Scientist: The target is sulfurtransferase complex subunit TusC from Psychrosphaera: MNIKSILIIHTQPAFNDLQGKEALDLSLILGSYEQDVSVVFYKQGVFQTLAHQDPESFSQKDYTSTIKALDIYDIEKVYVHTNSLVKYGLENNERLSNVLPIEHTDFLALKITLITFL

The starting nanobody, numbered sequentially along its chain, is: QVQLVESGGGLVQPGGSLRLSCVDSRSSSIGIVRNWYRQAPGKERELVAALAYNGNTYYADSVKGRFTISRDNAKNTVYLQMRDLKPEDTAVYYCNLFNVRYMRKSPWGQGTQVTVSS

This is the structural model for those sequences.
Amino acid sequence: MNIKSILIIHTQPAFNDLQGKEALDLSLILGSYEQDVSVVFYKQGVFQTLAHQDPESFSQKDYTSTIKALDIYDIEKVYVHTNSLVKYGLENNERLSNVLPIEHTDFLALKITLITFL
Amino acid sequence: QVQLVESGGGLVQPGGSLRLSCVDSRSSSIGIVRNWYRQAPGKERELVAALAYNGNTYYADSVKGRFTISRDNAKNTVYLQMRDLKPEDTAVYYCNLFNVRYMRKSPWGQGTQVTVSS
């Protein structure tokens, strides 16, 4: 079976819309079928990469839930677009440890090379 | 380790043309993005053009319509055809490979000098 290399782009700040849920579901489905999945948090999606320090929350609106799901499915290629972080003033904020920075030129290289879903 | 050799630079009058070449021996085609960067004195290196294995391209706005990136697969050579050259195109031009699977760039070569003098 041929492994496809796939890019999933998260552009929304949380799971508060249908597009964010569809992007996560696609990432998990493809990961469970052992495809080569890369995930990039882009534009307002970078807000999902910030560390959250509220241990008493039962809210399903936890900003870390996307990244927890990705980690559970062993999706290791998880990136945050650094130019988007700068645009929103987040470059110095603590981020979750399994999210790696990606420069704009490297992001462009992924977009033109991989099978891309928004 | 990939060995990249840029050539084809020179002195040209405004409105002139040059074709840069880069031999990209021993590189796999799949997952490789072939790039041309340039660096003018006192400025940061900037991405000028990129070519993915599937034919998708990227061009910086400043060169779009004037520059064309291409590859000769038989010769493992990447070209940058530059037309309608302007003084602001004066820079050292670098060929570079980006491997999207490992998120790594090739080592930078010496580059080739392009000088456009009025």

All structures and binding outcomes here are computed, not measured.

What does F98L in the binder's CDR3 do?

Colleague: It underperforms the starting design in silico. Phe98 rests against target helix residues Asp106 and Ala109, and with leucine no reliable binding pose emerges. Leucine may cover that patch less well than the flat ring.

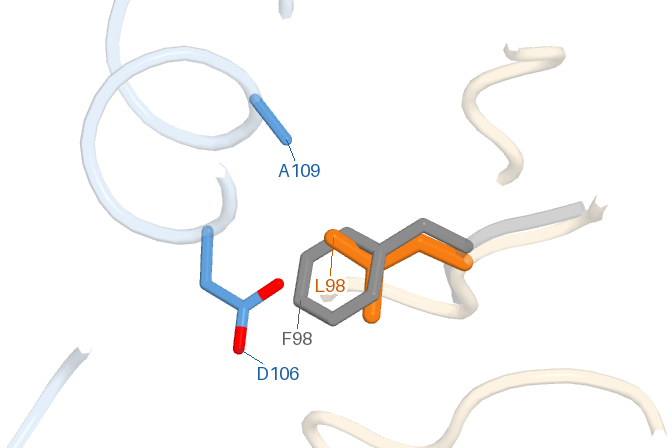
F98L is shown beside target Asp106 and Ala109, with the old side chain gray, the new one orange and target residues blue. In every panel, a dashed line is a polar contact in that particular model; only those that persist from model to model count as bonds in the text.

Scientist: What about Y53G/N54L/T57S in CDR2?

Colleague: Computed binding goes down sharply from the start. Binder Tyr53 lies against target Thr113, Asn54 hydrogen-bonds to the target's Ile112 backbone, and Thr57 grazes that isoleucine. Glycine removes the ring and leucine's side chain cannot hydrogen-bond, so either could explain why this candidate has no clear placement.

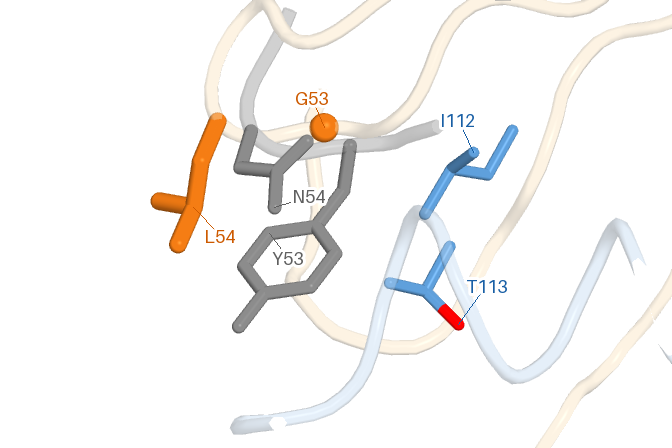
N54L and Y53G appear with target Ile112 and Thr113.

Scientist: How does Y53Q/F98K/M103I fare?

Colleague: It is computed to be unfavorable, so the starting design remains the current lead. Besides replacing two contacting rings, it alters binder Met103, which nestles against target Tyr79, Ile102 and Leu110. Poorer hydrophobic packing is plausible, but the pose is uncertain and no change is isolated.

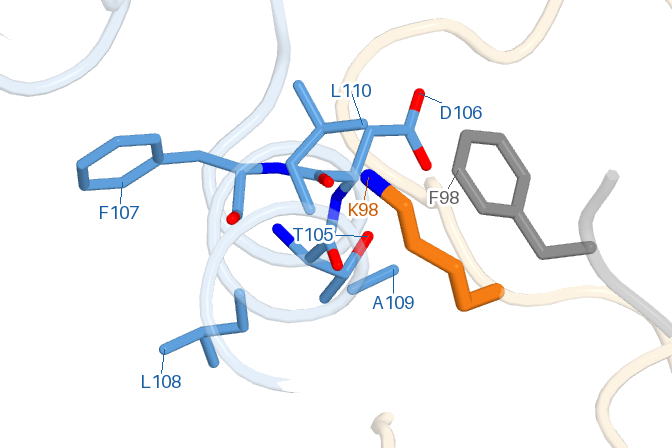
F98K, overlaid on the earlier design's pose, is shown with target Thr105 through Leu110.

Scientist: And A50M in CDR2?

Colleague: This candidate outperforms the start in silico and becomes the current lead. Ala50 only brushes target Ile112, whereas methionine settles against Leu108, Ala109 and Ile112. Its long, flexible side chain probably fills spare room over this nonpolar helix face.

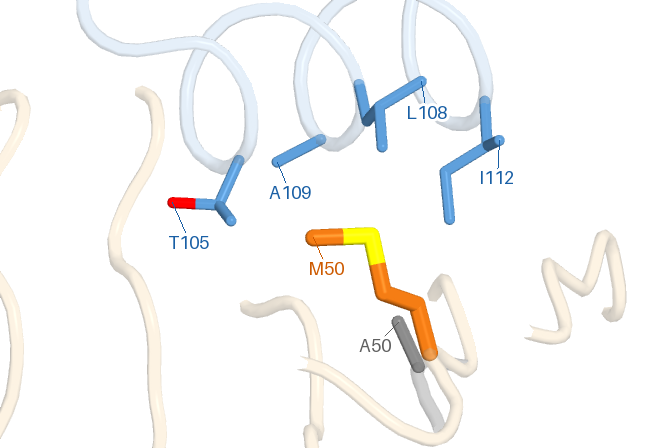
A50M is drawn with target Thr105, Leu108, Ala109 and Ile112.

Scientist: With Met50 in place, what does I30L/A52G/Y58S do?

Colleague: Computed binding goes down. Gly52 and Ser58 only skim target Ile112 and Leu108, respectively, where their predecessors made closer contact, and position 30 loses its faint touch on target Thr113. Binder Val33 gains contact with Thr113, apparently too little to offset the smaller side chains.

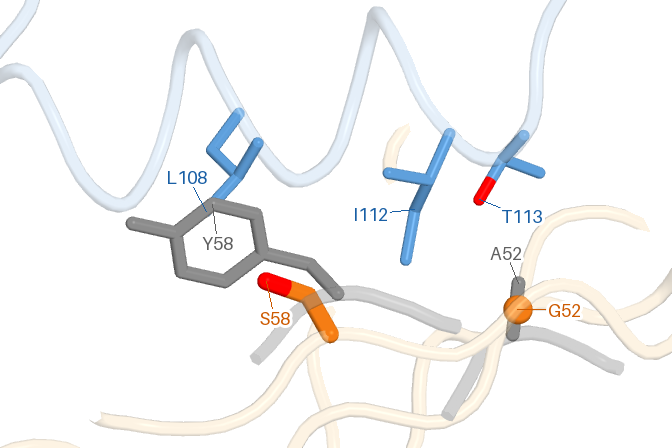
A52G and Y58S appear near target Leu108, Ile112 and Thr113.

Scientist: What happens with V33F/L51F/N54H?

Colleague: It is predicted to be severely damaging, and yields no dependable pose. Val33 in CDR1 sits against target Ala109, where phenylalanine may be too bulky, and histidine may disrupt Asn54's bond to the target backbone. Binder Leu51 has no consistent contact to lose.

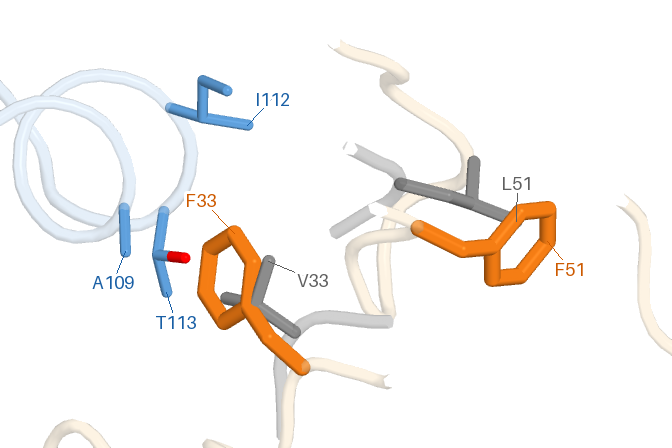
V33F and L51F are shown with target Ala109, Ile112 and Thr113.

Scientist: How about M50V alone?

Colleague: It underperforms the current lead by a wide margin in silico, with no convincing docked arrangement. Valine lacks methionine's reach toward target Leu108, Ala109 and Ile112. The even smaller alanine does support a pose, however, so valine's branching near the backbone may also matter.

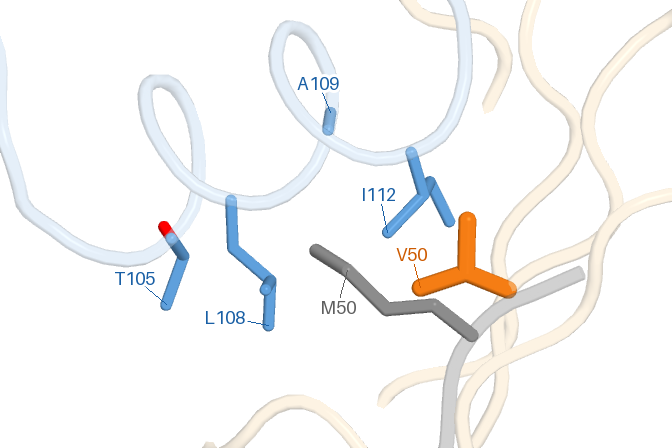
M50V is pictured beside target Thr105, Leu108, Ala109 and Ile112.

Scientist: What is the prediction for N56R/F98R/K105P?

Colleague: It is predicted to destabilize the complex greatly. In the current lead, Asn56 hydrogen-bonds to the target's Ile112 backbone, Phe98 covers target Asp106 and Ala109, and Lys105 forms a salt bridge with that aspartate. Proline cannot supply the charge and the arginines may fit poorly, but their effects cannot be separated, and the pose is unresolved.

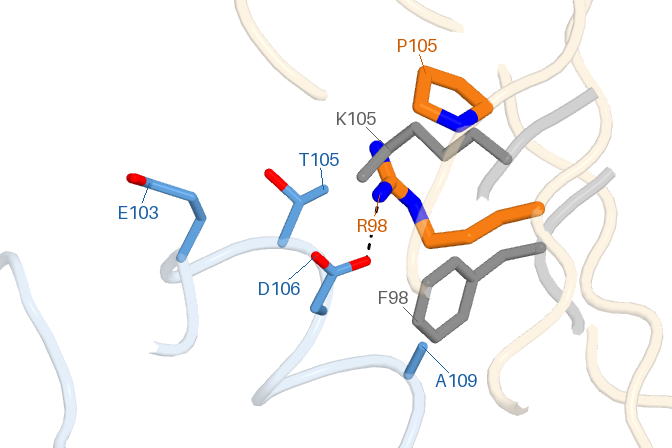
F98R and K105P appear with target Glu103, Thr105, Asp106 and Ala109.

Scientist: And V33T/F98V/R101S?

Colleague: It is predicted to be tolerated, about level with the current lead, which stays. Threonine, shaped like valine, keeps the contact with target Ala109. Val98 scarcely reaches the helix and binder Met103 loses target Ile102, but Ser101 makes a backbone hydrogen bond to target Lys77, which may compensate. In this combination, a ring at 98 appears dispensable.

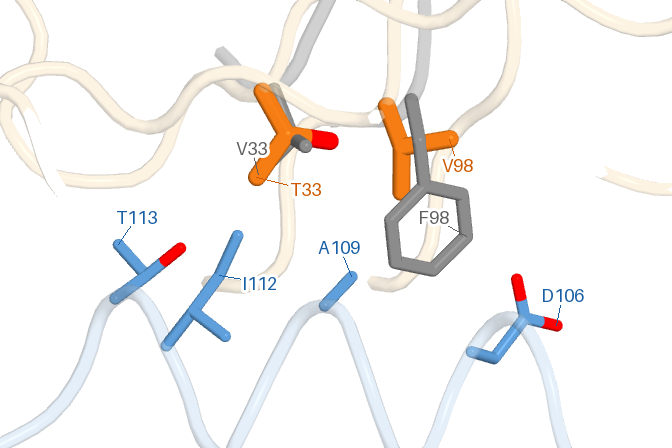
V33T and F98V are drawn with target Asp106, Ala109, Ile112 and Thr113.

Scientist: Where does I30R/Y58E/N99D land?

Colleague: Computed binding goes up, and all three changes carry forward. The contacts do not explain it: Arg30 grazes target Thr113 as isoleucine did, Glu58 trades close contact with target Leu108 for light touches there and on Ile112, and position 99 still has no stable partner.

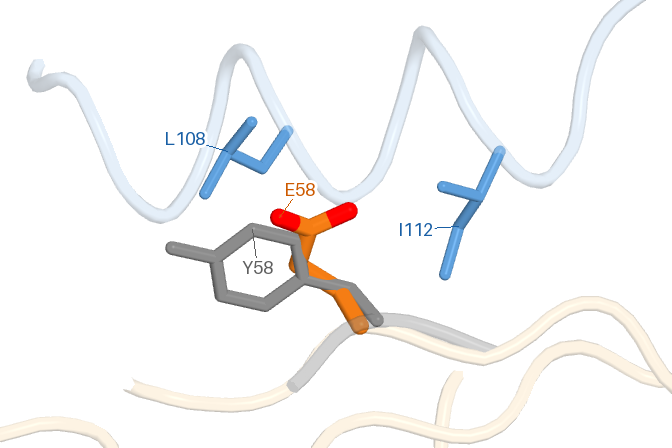
Y58E is shown beside target Leu108 and Ile112.

Scientist: What follows from N54H/N56K/E58G in CDR2?

Colleague: That is computed to be strongly unfavorable. Both asparagines' hydrogen bonds to the target's Ile112 backbone disappear. His54 bonds to the neighboring Thr113 backbone instead, Lys56 merely leans on Ile112, and Gly58 hardly touches it. Binder Ala52 also loses target Thr113. The short amides seem well matched to this backbone, though the changes are not separated.

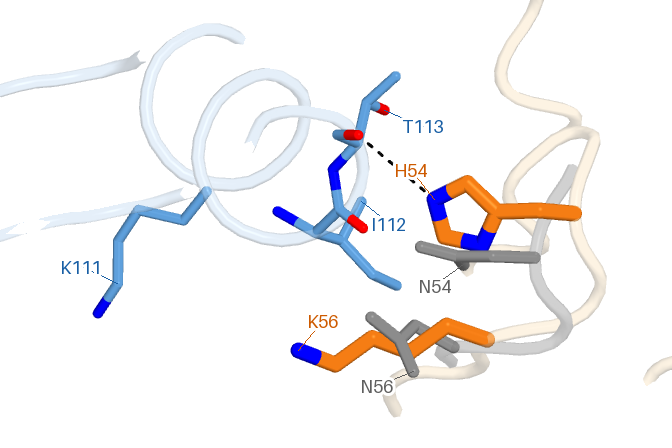
N54H and N56K appear alongside target Lys111, Ile112 and Thr113.

Scientist: How does G31Y/Y53P/R101Y compare?

Colleague: It is predicted to be advantageous and becomes the current lead. Where Gly31 had no lasting contact, tyrosine lies against target Ser5 and hydrogen-bonds to it. Arg101 only brushed target Lys77, while Tyr101 makes a backbone hydrogen bond to it and rests on target Asp36. Pro53 keeps contact with target Thr113, now joined by binder Val33, and Arg30 bonds to the target's Ile3 backbone. Extending the interface onto the target's strands probably helps.

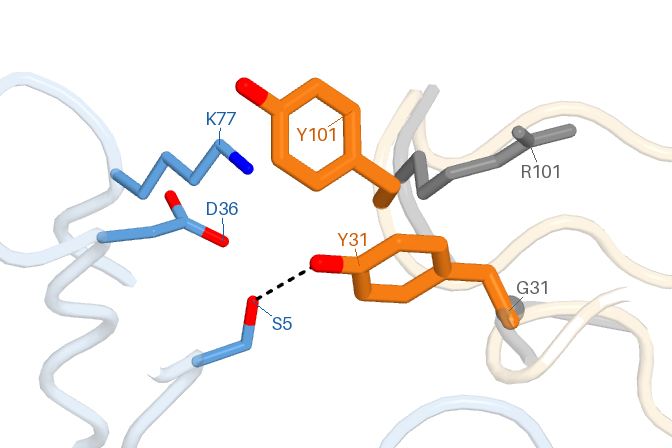
R101Y and G31Y are shown with target Ser5, Asp36 and Lys77.

Scientist: What does Y101L do on its own?

Colleague: It underperforms in silico. Leucine keeps the backbone hydrogen bond to target Lys77 but loses the contact with Asp36, suggesting that the tyrosine side chain itself contributes.

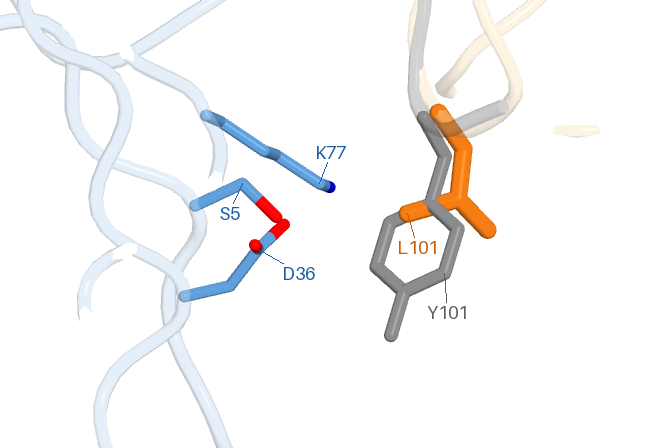
Y101L is drawn near target Ser5, Asp36 and Lys77.

Scientist: And M50Y?

Colleague: Computed binding goes down steeply, and no trustworthy pose remains. Methionine can bend to fit target Leu108, Ala109 and Ile112, whereas a rigid ring with a polar tip probably cannot.

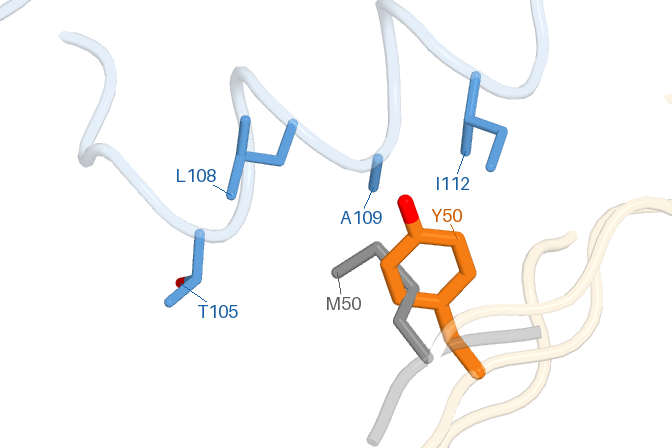
M50Y appears with target Thr105, Leu108, Ala109 and Ile112.

Scientist: What about A52I/P53S/F98Y?

Colleague: The combination is predicted to be highly damaging. Binder Ala52 fits against target Ile112 and Thr113, so isoleucine may crowd the helix. Pro53's contact with target Thr113 and Phe98's with target Asp106 and Ala109 could also suffer, but without a credible pose the cause stays open.

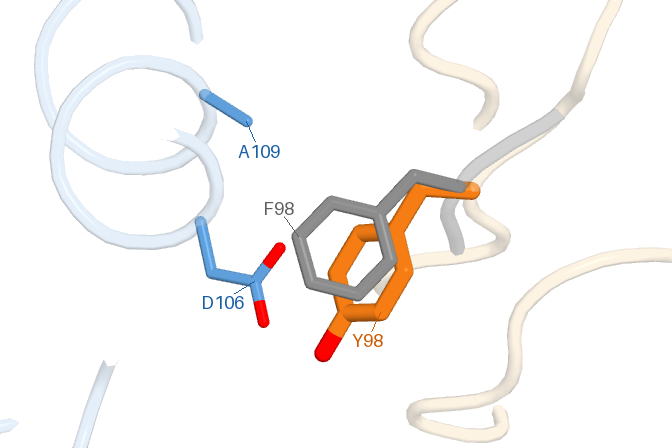
F98Y, superimposed on the earlier design's pose, is shown with target Asp106 and Ala109.

Scientist: How does Y31R/F98Y/Y101V come out?

Colleague: It is predicted to destabilize the complex severely. Tyr98 keeps the ring's contacts and adds a hydrogen bond to target Asp106, yet Arg31 and Val101 find no steady partners. Binder Arg30, Val33 and Met103 also lose target Ile3, Thr113 and Leu110, respectively. These scattered losses seem to outweigh the added bond.

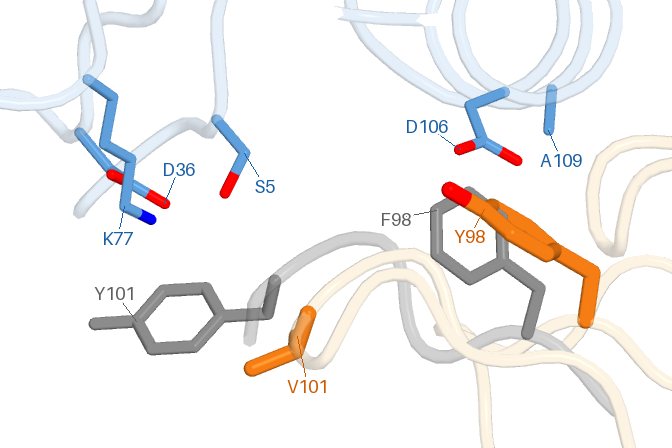
F98Y and Y101V are pictured with target Ser5, Asp36, Lys77, Asp106 and Ala109.

Scientist: Which design is best overall?

Colleague: The one carrying I30R/G31Y/A50M/Y53P/Y58E/N99D/R101Y, which far outperforms the start in silico and has a confidently predicted interface: QVQLVESGGGLVQPGGSLRLSCVDSRSSSRYIVRNWYRQAPGKERELVAMLAPNGNTEYADSVKGRFTISRDNAKNTVYLQMRDLKPEDTAVYYCNLFDVYYMRKSPWGQGTQVTVSS

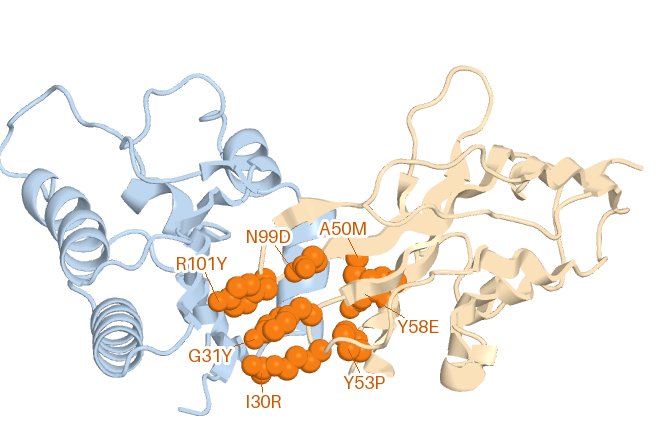
The final complex shows the target in pale blue and the binder in pale orange, with side chains that differ from the start as orange spheres.

Scientist: What does this target want from a binder?

Colleague: The predictions favor snug, mostly nonpolar coverage of the target helix from Thr105 to Thr113. On the binder, that means flexible Met50, small Val33 and Ala52, and hydrophobic Leu47, Pro53, Phe98, Val100 and Met103. Asn54 and Asn56 supply amides for the target's Ile112 backbone, and Lys105 a positive charge for target Asp106. Binder Tyr31 and Tyr101 extend the interface to target Ser5, Asp36 and Lys77, with Arg30 reaching target Ile3.

Single changes argue against valine or tyrosine at binder position 50 and leucine at 98 or 101. With less certainty, since those changes come in groups, the predictions also disfavor bulk at 33 or 52 and giving up the two asparagines or the salt bridge.